# Reading a minibinder's interface with a cystatin domain-containing protein

The surface this binder covers is a patchwork of loops, strands and helices, where prolines and aromatic rings lie among charged side chains. It belongs to a cystatin domain-containing protein from Coluteocarpeae, and the binder is a three-helix design of 73 residues.

Target sequence: MGEPGAPDWTAADTLHVFMRLRCEPEDIPEDVLNPFGKGPYLSLEEELRLINKQVEDSEGFDINFKEFRDIYNYQPVDFDDKEYVMPPETHGELMDRLSRDSLEIYNERKGTRFELVKVFKANYHETGIPATMYFITFQGKDPSDDDEPKDFRAKVCHFSYSPNKYHSCELKPVKNVHFIETEEQEYAKKRRLAEELSNAGK

Starting binder: MSEIIEFLLSLLRFVKSFIILTKKERDEYKELFKELDEEYMQGVTDEEVDEELVERVIDFVVNVFNSRLKRLQ

In silico complex, binder last:
Amino acid sequence: MGEPGAPDWTAADTLHVFMRLRCEPEDIPEDVLNPFGKGPYLSLEEELRLINKQVEDSEGFDINFKEFRDIYNYQPVDFDDKEYVMPPETHGELMDRLSRDSLEIYNERKGTRFELVKVFKANYHETGIPATMYFITFQGKDPSDDDEPKDFRAKVCHFSYSPNKYHSCELKPVKNVHFIETEEQEYAKKRRLAEELSNAGK
Amino acid sequence: MSEIIEFLLSLLRFVKSFIILTKKERDEYKELFKELDEEYMQGVTDEEVDEELVERVIDFVVNVFNSRLKRLQ
Repeated sequence: MGEPGAPDWTAADTLHVFMRLRCEPEDIPEDVLNPFGKGPYLSLEEELRLINKQVEDSEGFDINFKEFRDIYNYQPVDFDDKEYVMPPETHGELMDRLSRDSLEIYNERKGTRFELVKVFKANYHETGIPATMYFITFQGKDPSDDDEPKDFRAKVCHFSYSPNKYHSCELKPVKNVHFIETEEQEYAKKRRLAEELSNAGK
Repeated sequence: MSEIIEFLLSLLRFVKSFIILTKKERDEYKELFKELDEEYMQGVTDEEVDEELVERVIDFVVNVFNSRLKRLQ
């Protein structure tokens, strides 16, 4: 089964995982191949198959990045990162904003009054200049309802100079999101720290 | 705020997200990003933007992509 012509990467369809374009093997920074110091990893073929399966099974929302080298188009959001967003907003502040906007759309559609409680995690891949696809997992609570807070996931294509595309916002059925959130931010921060330390070591 | 600077920052982020940079390329990326960030935070307008900085960012991006495409050939 061949691929059709090049897809619109800003559309709702889930993009397959691919390896980022590499330099010569001897020039690849060590933190890229072993971001957590835990090597060896699976073979590249096996890794690609596993991460693709995780993306397919979760529609891009749940990827266990600790199992993988830092060589793929899908990446975790480090909420403290300032390099992937326009100053002065942090990446986490952008996730908060996109989550609140997604909830507003959900509320209009469903007649609810959910308010953002917190963002647990987010994944992203680039789609084109200047757009990024975000896969955000977050918690909302309807203050007019005594029910416990509910988990949501939203897919948003964020553009620097155009209105965002809010592709979806829906309830997430996964019951252990809080535990996953703790691990996800820890590993996202570790990946960025490893890159910074490697560059400083020259 | 400068739309040119915002575009160039987005272009640098795009490059880093699609390309595994060498340590030398990361150094150049970081230098260019810092210079763009400083102009952005100072409120430089599109009319005031440093045209040589724009050219350096574009050259960096083109050179990195060309290097990777030659490797694929």

Nothing here is measured in a lab: structures and outcomes alike come from computer prediction. Each trial makes one or two substitutions in the parent, the best design so far, and is compared with it. Substitutions are always in the binder, and target residues are marked as such.

## Contacts from the three helices

Q: What happens with S10D in helix 1 and D27L in helix 2?

A: Predicted affinity increases, and this design becomes the parent. Aspartate keeps the hydrogen bond that serine makes to target S160, while leucine rests against target N199, which the old aspartate only grazes. The binder also gains contact with target P87 and P88. Since the substitutions arrive together, neither can take the credit alone.

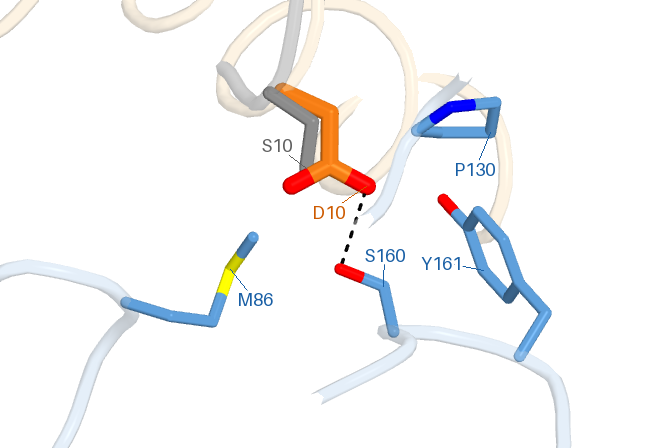
S10D beside target P130, S160 and Y161, with the old side chain in gray, the new one in orange and target residues in blue. Only one of the repeated predictions is pictured each time, with dashes for its possible hydrogen bonds; only those that persist from model to model count as bonds in the text.

Q: How does R71D, a charge reversal in helix 3, fare?

A: It ranks lower, so the parent stays. Although close to the positive target R22, arginine lies along target R22, C23 and E24 and forms a salt bridge with that glutamate. Aspartate loses these contacts and puts a negative charge near target E24, probably turning attraction into repulsion.

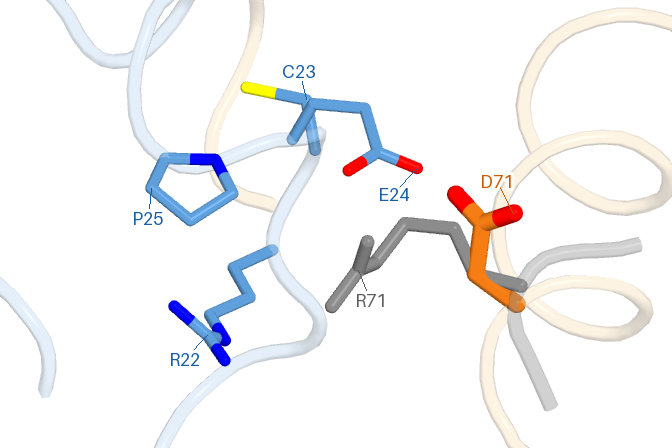
R71D with target R22, C23, E24 and P25.

Q: What do L27E and D37Q do together in helix 2?

A: The design is predicted to bind more tightly, and both are carried forward. Glutamate trades leucine's contact with target N199 for a salt bridge to target K202. Glutamine stays against target P87 and adds hydrogen bonds to the backbone of target K82 and V85. Its amide can donate hydrogen bonds, unlike a charged aspartate, which may suit this loop, though its effect is not isolated.

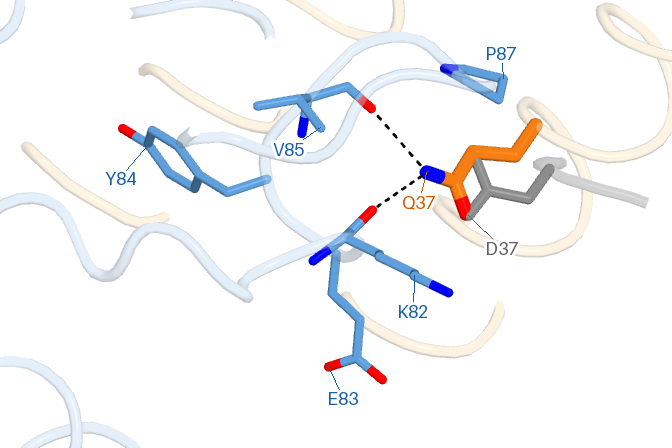
D37Q with target K82, E83, Y84, V85 and P87.

## Around target Y84

Q: What follows from R13H in helix 1 with F33Y in helix 2?

A: Predicted affinity decreases, and neither is kept. Arginine hydrogen-bonds to target Y84, T132 and Y134, whereas the shorter histidine bonds to target E126. Tyrosine exchanges phenylalanine's packing against target E83 and Y84 for hydrogen bonds to the backbone of target Y84 and V85. New hydrogen bonds evidently do not guarantee a better design.

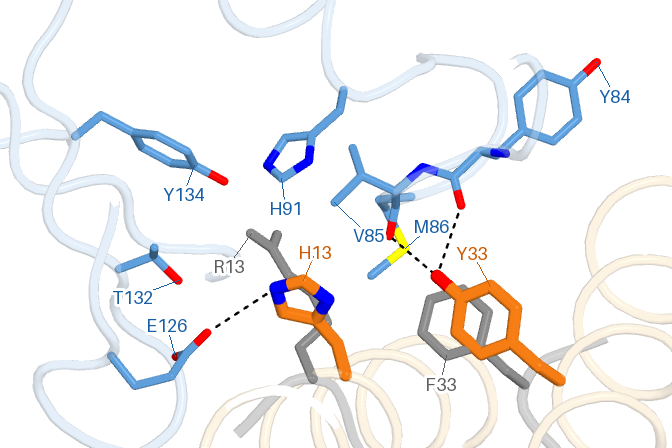
R13H and F33Y among target Y84, V85, E126, T132 and Y134.

Q: Where does Y29L, in helix 2, leave the design?

A: It ranks higher and becomes the parent. Tyrosine only brushes target E83 and Y84, but leucine settles against target Y84. Elsewhere, binder R13 gains a salt bridge with target E126. The smaller hydrophobic side chain may let this region seat better.

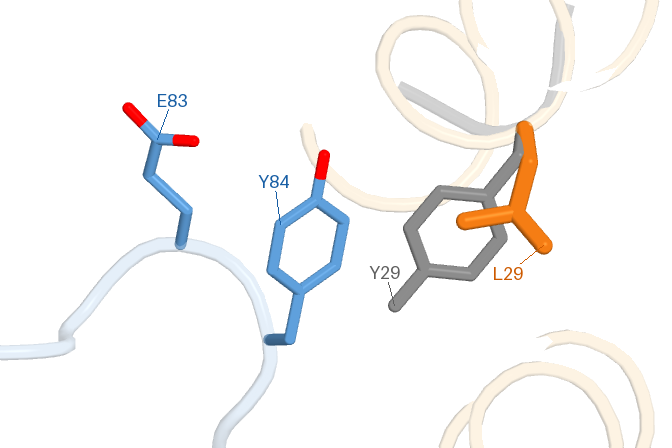
Y29L next to target E83 and Y84.

## Near target P130 and P29

Q: What is the effect of F7M in helix 1?

A: The design is predicted to bind more weakly and is set aside. Phenylalanine touches both target P130 and Y161, while methionine keeps only the tyrosine contact. Aromatic rings often stack well on proline, so losing that pairing is a plausible cause.

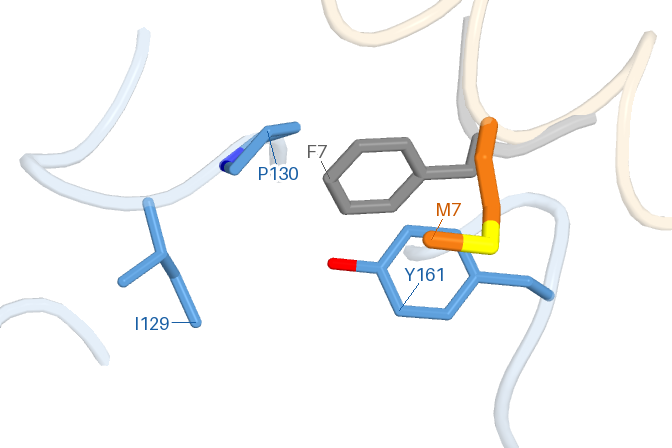
F7M with target I129, P130 and Y161.

Q: How does the design respond to K23T in helix 2?

A: Its rank is essentially unchanged, and the parent stays. Lysine lies against target P29 and K202, forms a salt bridge with target E30 and hydrogen-bonds to target S198. Threonine hardly reaches the target. The contacts do not explain why losing so much costs so little.

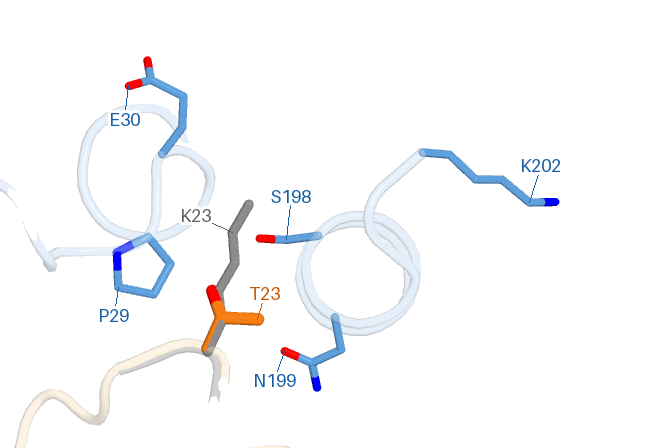
K23T near target P29, E30, S198, N199 and K202.

## Helix 1 and the target's strands

Q: What does R13H do on its own?

A: Predicted affinity decreases sharply, so arginine stays. It forms a salt bridge with target E126 and hydrogen bonds to target T132, Y134 and the Y84 backbone. Histidine manages just a hydrogen bond to target E126. Shorter and usually neutral, it probably cannot span these partners, and binder E6, F7 and D10 lose contacts too.

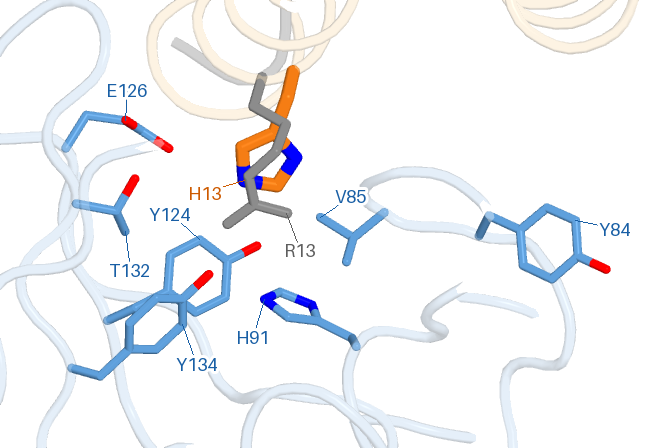
R13H among target Y84, E126, T132 and Y134.

Q: And if R13H is paired with its neighbour, F14M?

A: The pair ranks far lower and is dropped. Histidine now contacts target V85 in place of arginine's network. Phenylalanine covers target E126, T127 and G128, whereas methionine finds no lasting contact. R13H alone already brings a large loss, so the cost of F14M is unclear.

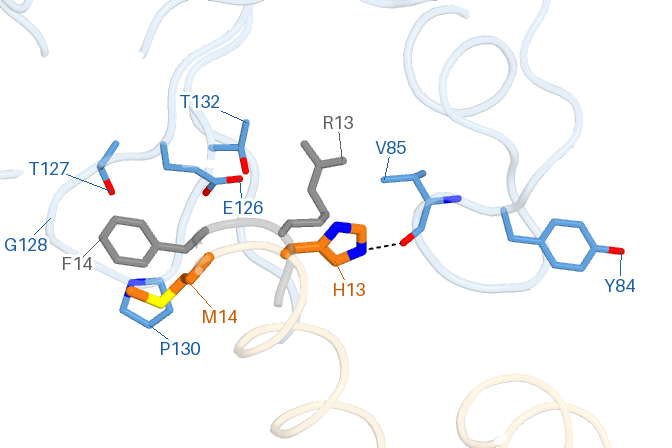
R13H and F14M with target V85, E126, T127 and G128.

Q: What comes of D10N together with F14L?

A: Binding is predicted to be much weaker, and the parent stands. Asparagine retains contact with target P130 and a hydrogen bond to target S160, but loses aspartate's bond to that serine's backbone and its packing against target S160 and Y161. Leucine merely skims the patch that phenylalanine covers. Either loss, or both, could be responsible.

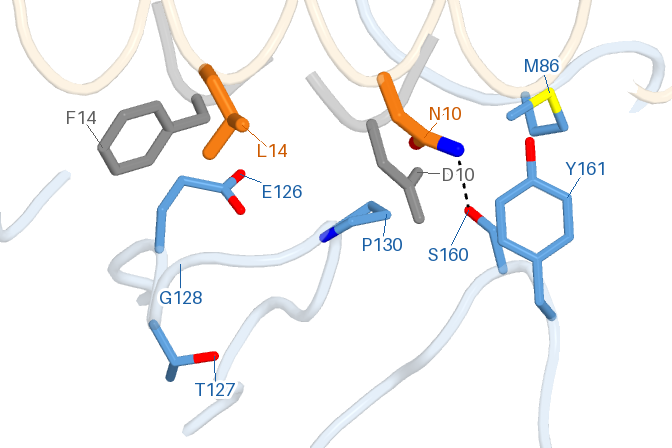
D10N and F14L with target E126, G128, P130, S160 and Y161.

Q: How does D10S, a return to the starting residue, fare alongside R13H?

A: There is a large decrease in predicted affinity, and neither is adopted. Like asparagine, serine keeps target P130 and one bond to target S160 while missing the backbone bond. Histidine scarcely meets target Y84, V85 and E126. The missing arginine network could be enough to explain the result.

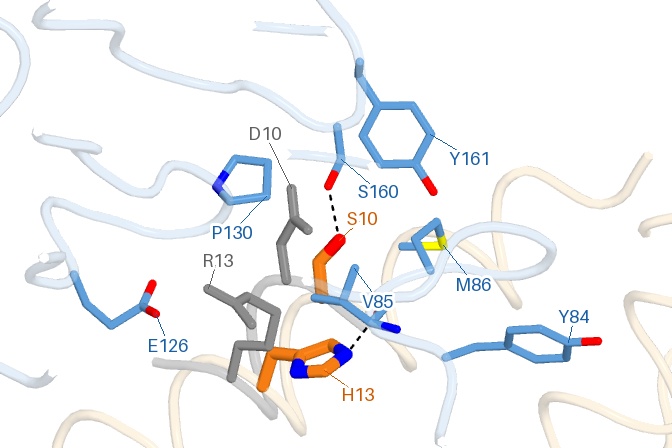
D10S and R13H with target Y84, V85, E126, P130 and S160.

## The loop around target L21

Q: What happens with F18N, at the end of the binder's helix 1?

A: Predicted affinity stays about level, and the parent is retained. Asparagine gives up the ring's packing against target F18 and L21, but the backbone-to-backbone hydrogen bond with target L21 survives. The main chain may matter more here than the side chain.

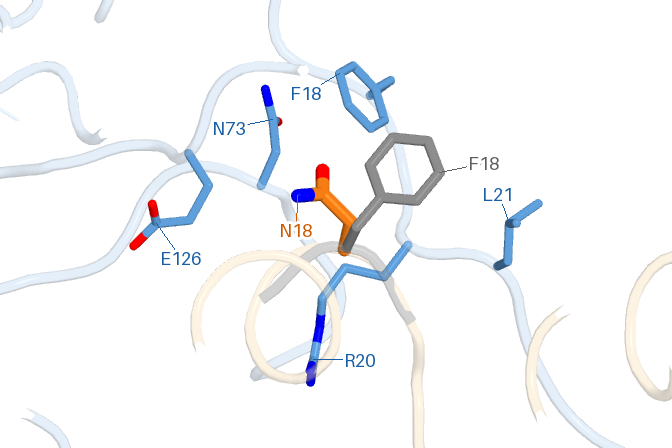
Binder F18N with target F18, R20 and L21.

Q: What about I20V, in the loop after helix 1, with Y40V in helix 2?

A: The design ranks about the same and is not carried forward. At position 20, valine loses target I71 but keeps target R20, L21, R22 and V32, including the backbone bond to the leucine. At position 40, it touches target M86 and P87, as tyrosine does. Smaller hydrophobic side chains seem to preserve enough packing.

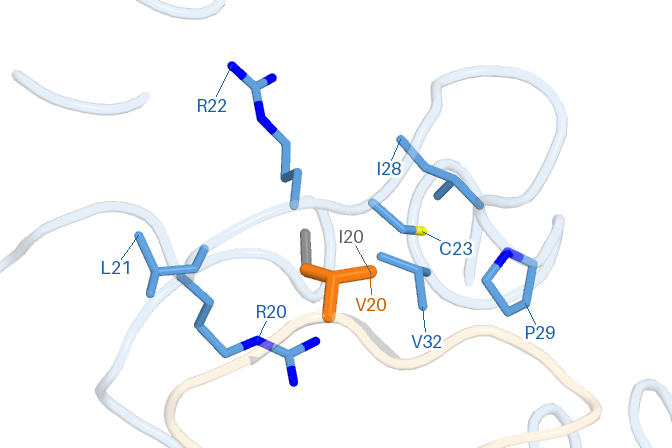
I20V with target R20, L21, R22 and V32.

## The loops bearing target Y161 and P87

Q: What results from F7E and D10L in helix 1?

A: The design is predicted to bind far more weakly and is discarded. Glutamate keeps target Y161 but loses target P130, as methionine does at this position. Leucine touches target P130 and S160, yet its side chain cannot make aspartate's hydrogen bonds. Binder R13 also loses bonds to target Y84 and T132, suggesting that the disturbance spreads along the helix.

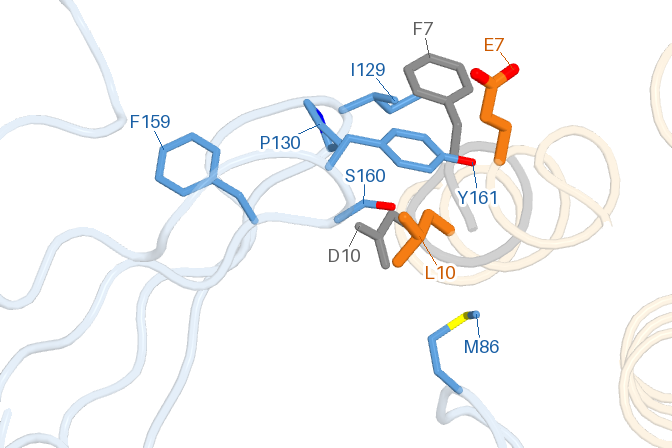
F7E and D10L with target P130, S160 and Y161.

Q: How does E6L combined with F7M compare with the parent?

A: It ranks lower, so both are left behind. Leucine keeps glutamate's contacts with target M86 and Y161 but loses target S160, and methionine again misses target P130. Binder D10 also loses its bond to the backbone of target S160. Because F7M ranks lower alone, E6L cannot be assigned a cost of its own.

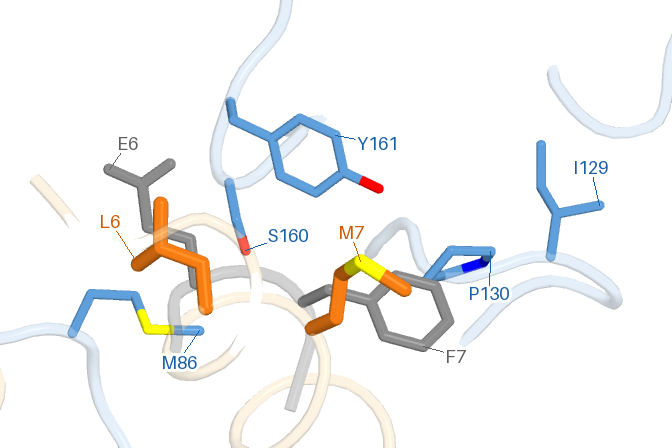
E6L and F7M with target M86, P130, S160 and Y161.

Q: What does M41E do in helix 2?

A: Predicted affinity is little changed, and the parent remains. Methionine lies against target P87 and P88, while glutamate touches only the first. Contact with the second proline appears dispensable.

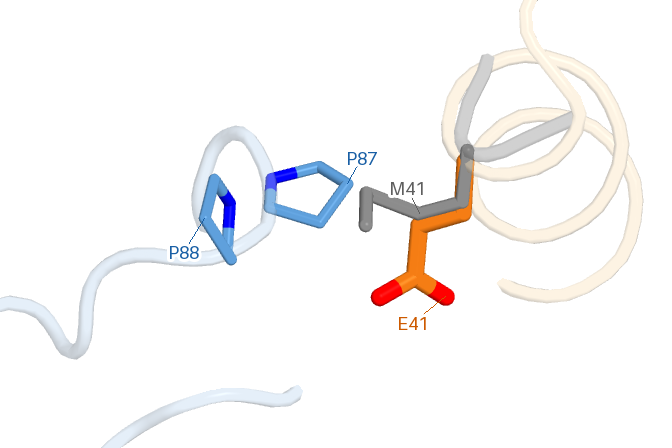
M41E beside target P87 and P88.

## The whole interface

The best design is the parent established by Y29L. It differs from the start by S10D, D27E, Y29L and D37Q, ranks far higher, and has a confidently predicted interface.

Final binder: MSEIIEFLLDLLRFVKSFIILTKKEREELKELFKELQEEYMQGVTDEEVDEELVERVIDFVVNVFNSRLKRLQ

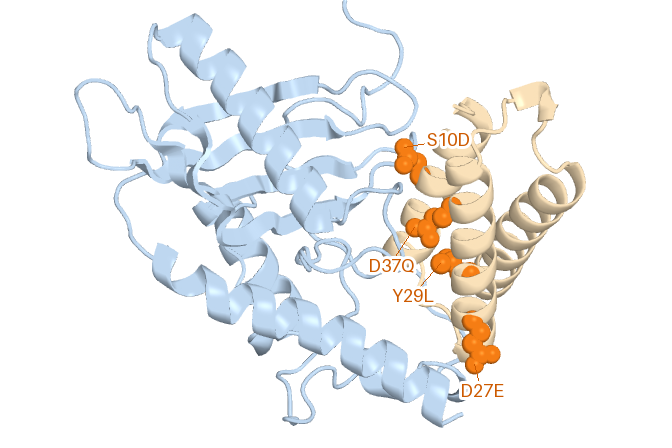
The final complex, with the target in pale blue, the binder in pale orange and the side chains that differ from the start as orange spheres.

The predictions most clearly favor arginine at binder position 13, long and positive enough to link target E126, T132, Y134 and the Y84 backbone. They also favor phenylalanine at position 7, against target P130 and Y161, a compact hydrophobic leucine at 29, against target Y84, and arginine over aspartate at 71, near target E24.

Support for aspartate at 10, phenylalanine at 14 and a hydrogen-bonding glutamine at 37 comes only from paired substitutions. The case for glutamate at 27 is less certain still, since its salt bridge is absent from the final model. Binder positions 18, 20, 23, 40 and 41 tolerate the replacements tried, with the backbone bonds to target L21 preserved at 18 and 20.

For this target, the predictions favor keeping helix 1's rings and polar network together, and avoiding histidine at 13, the loss of the ring at 7 and a negative charge at 71.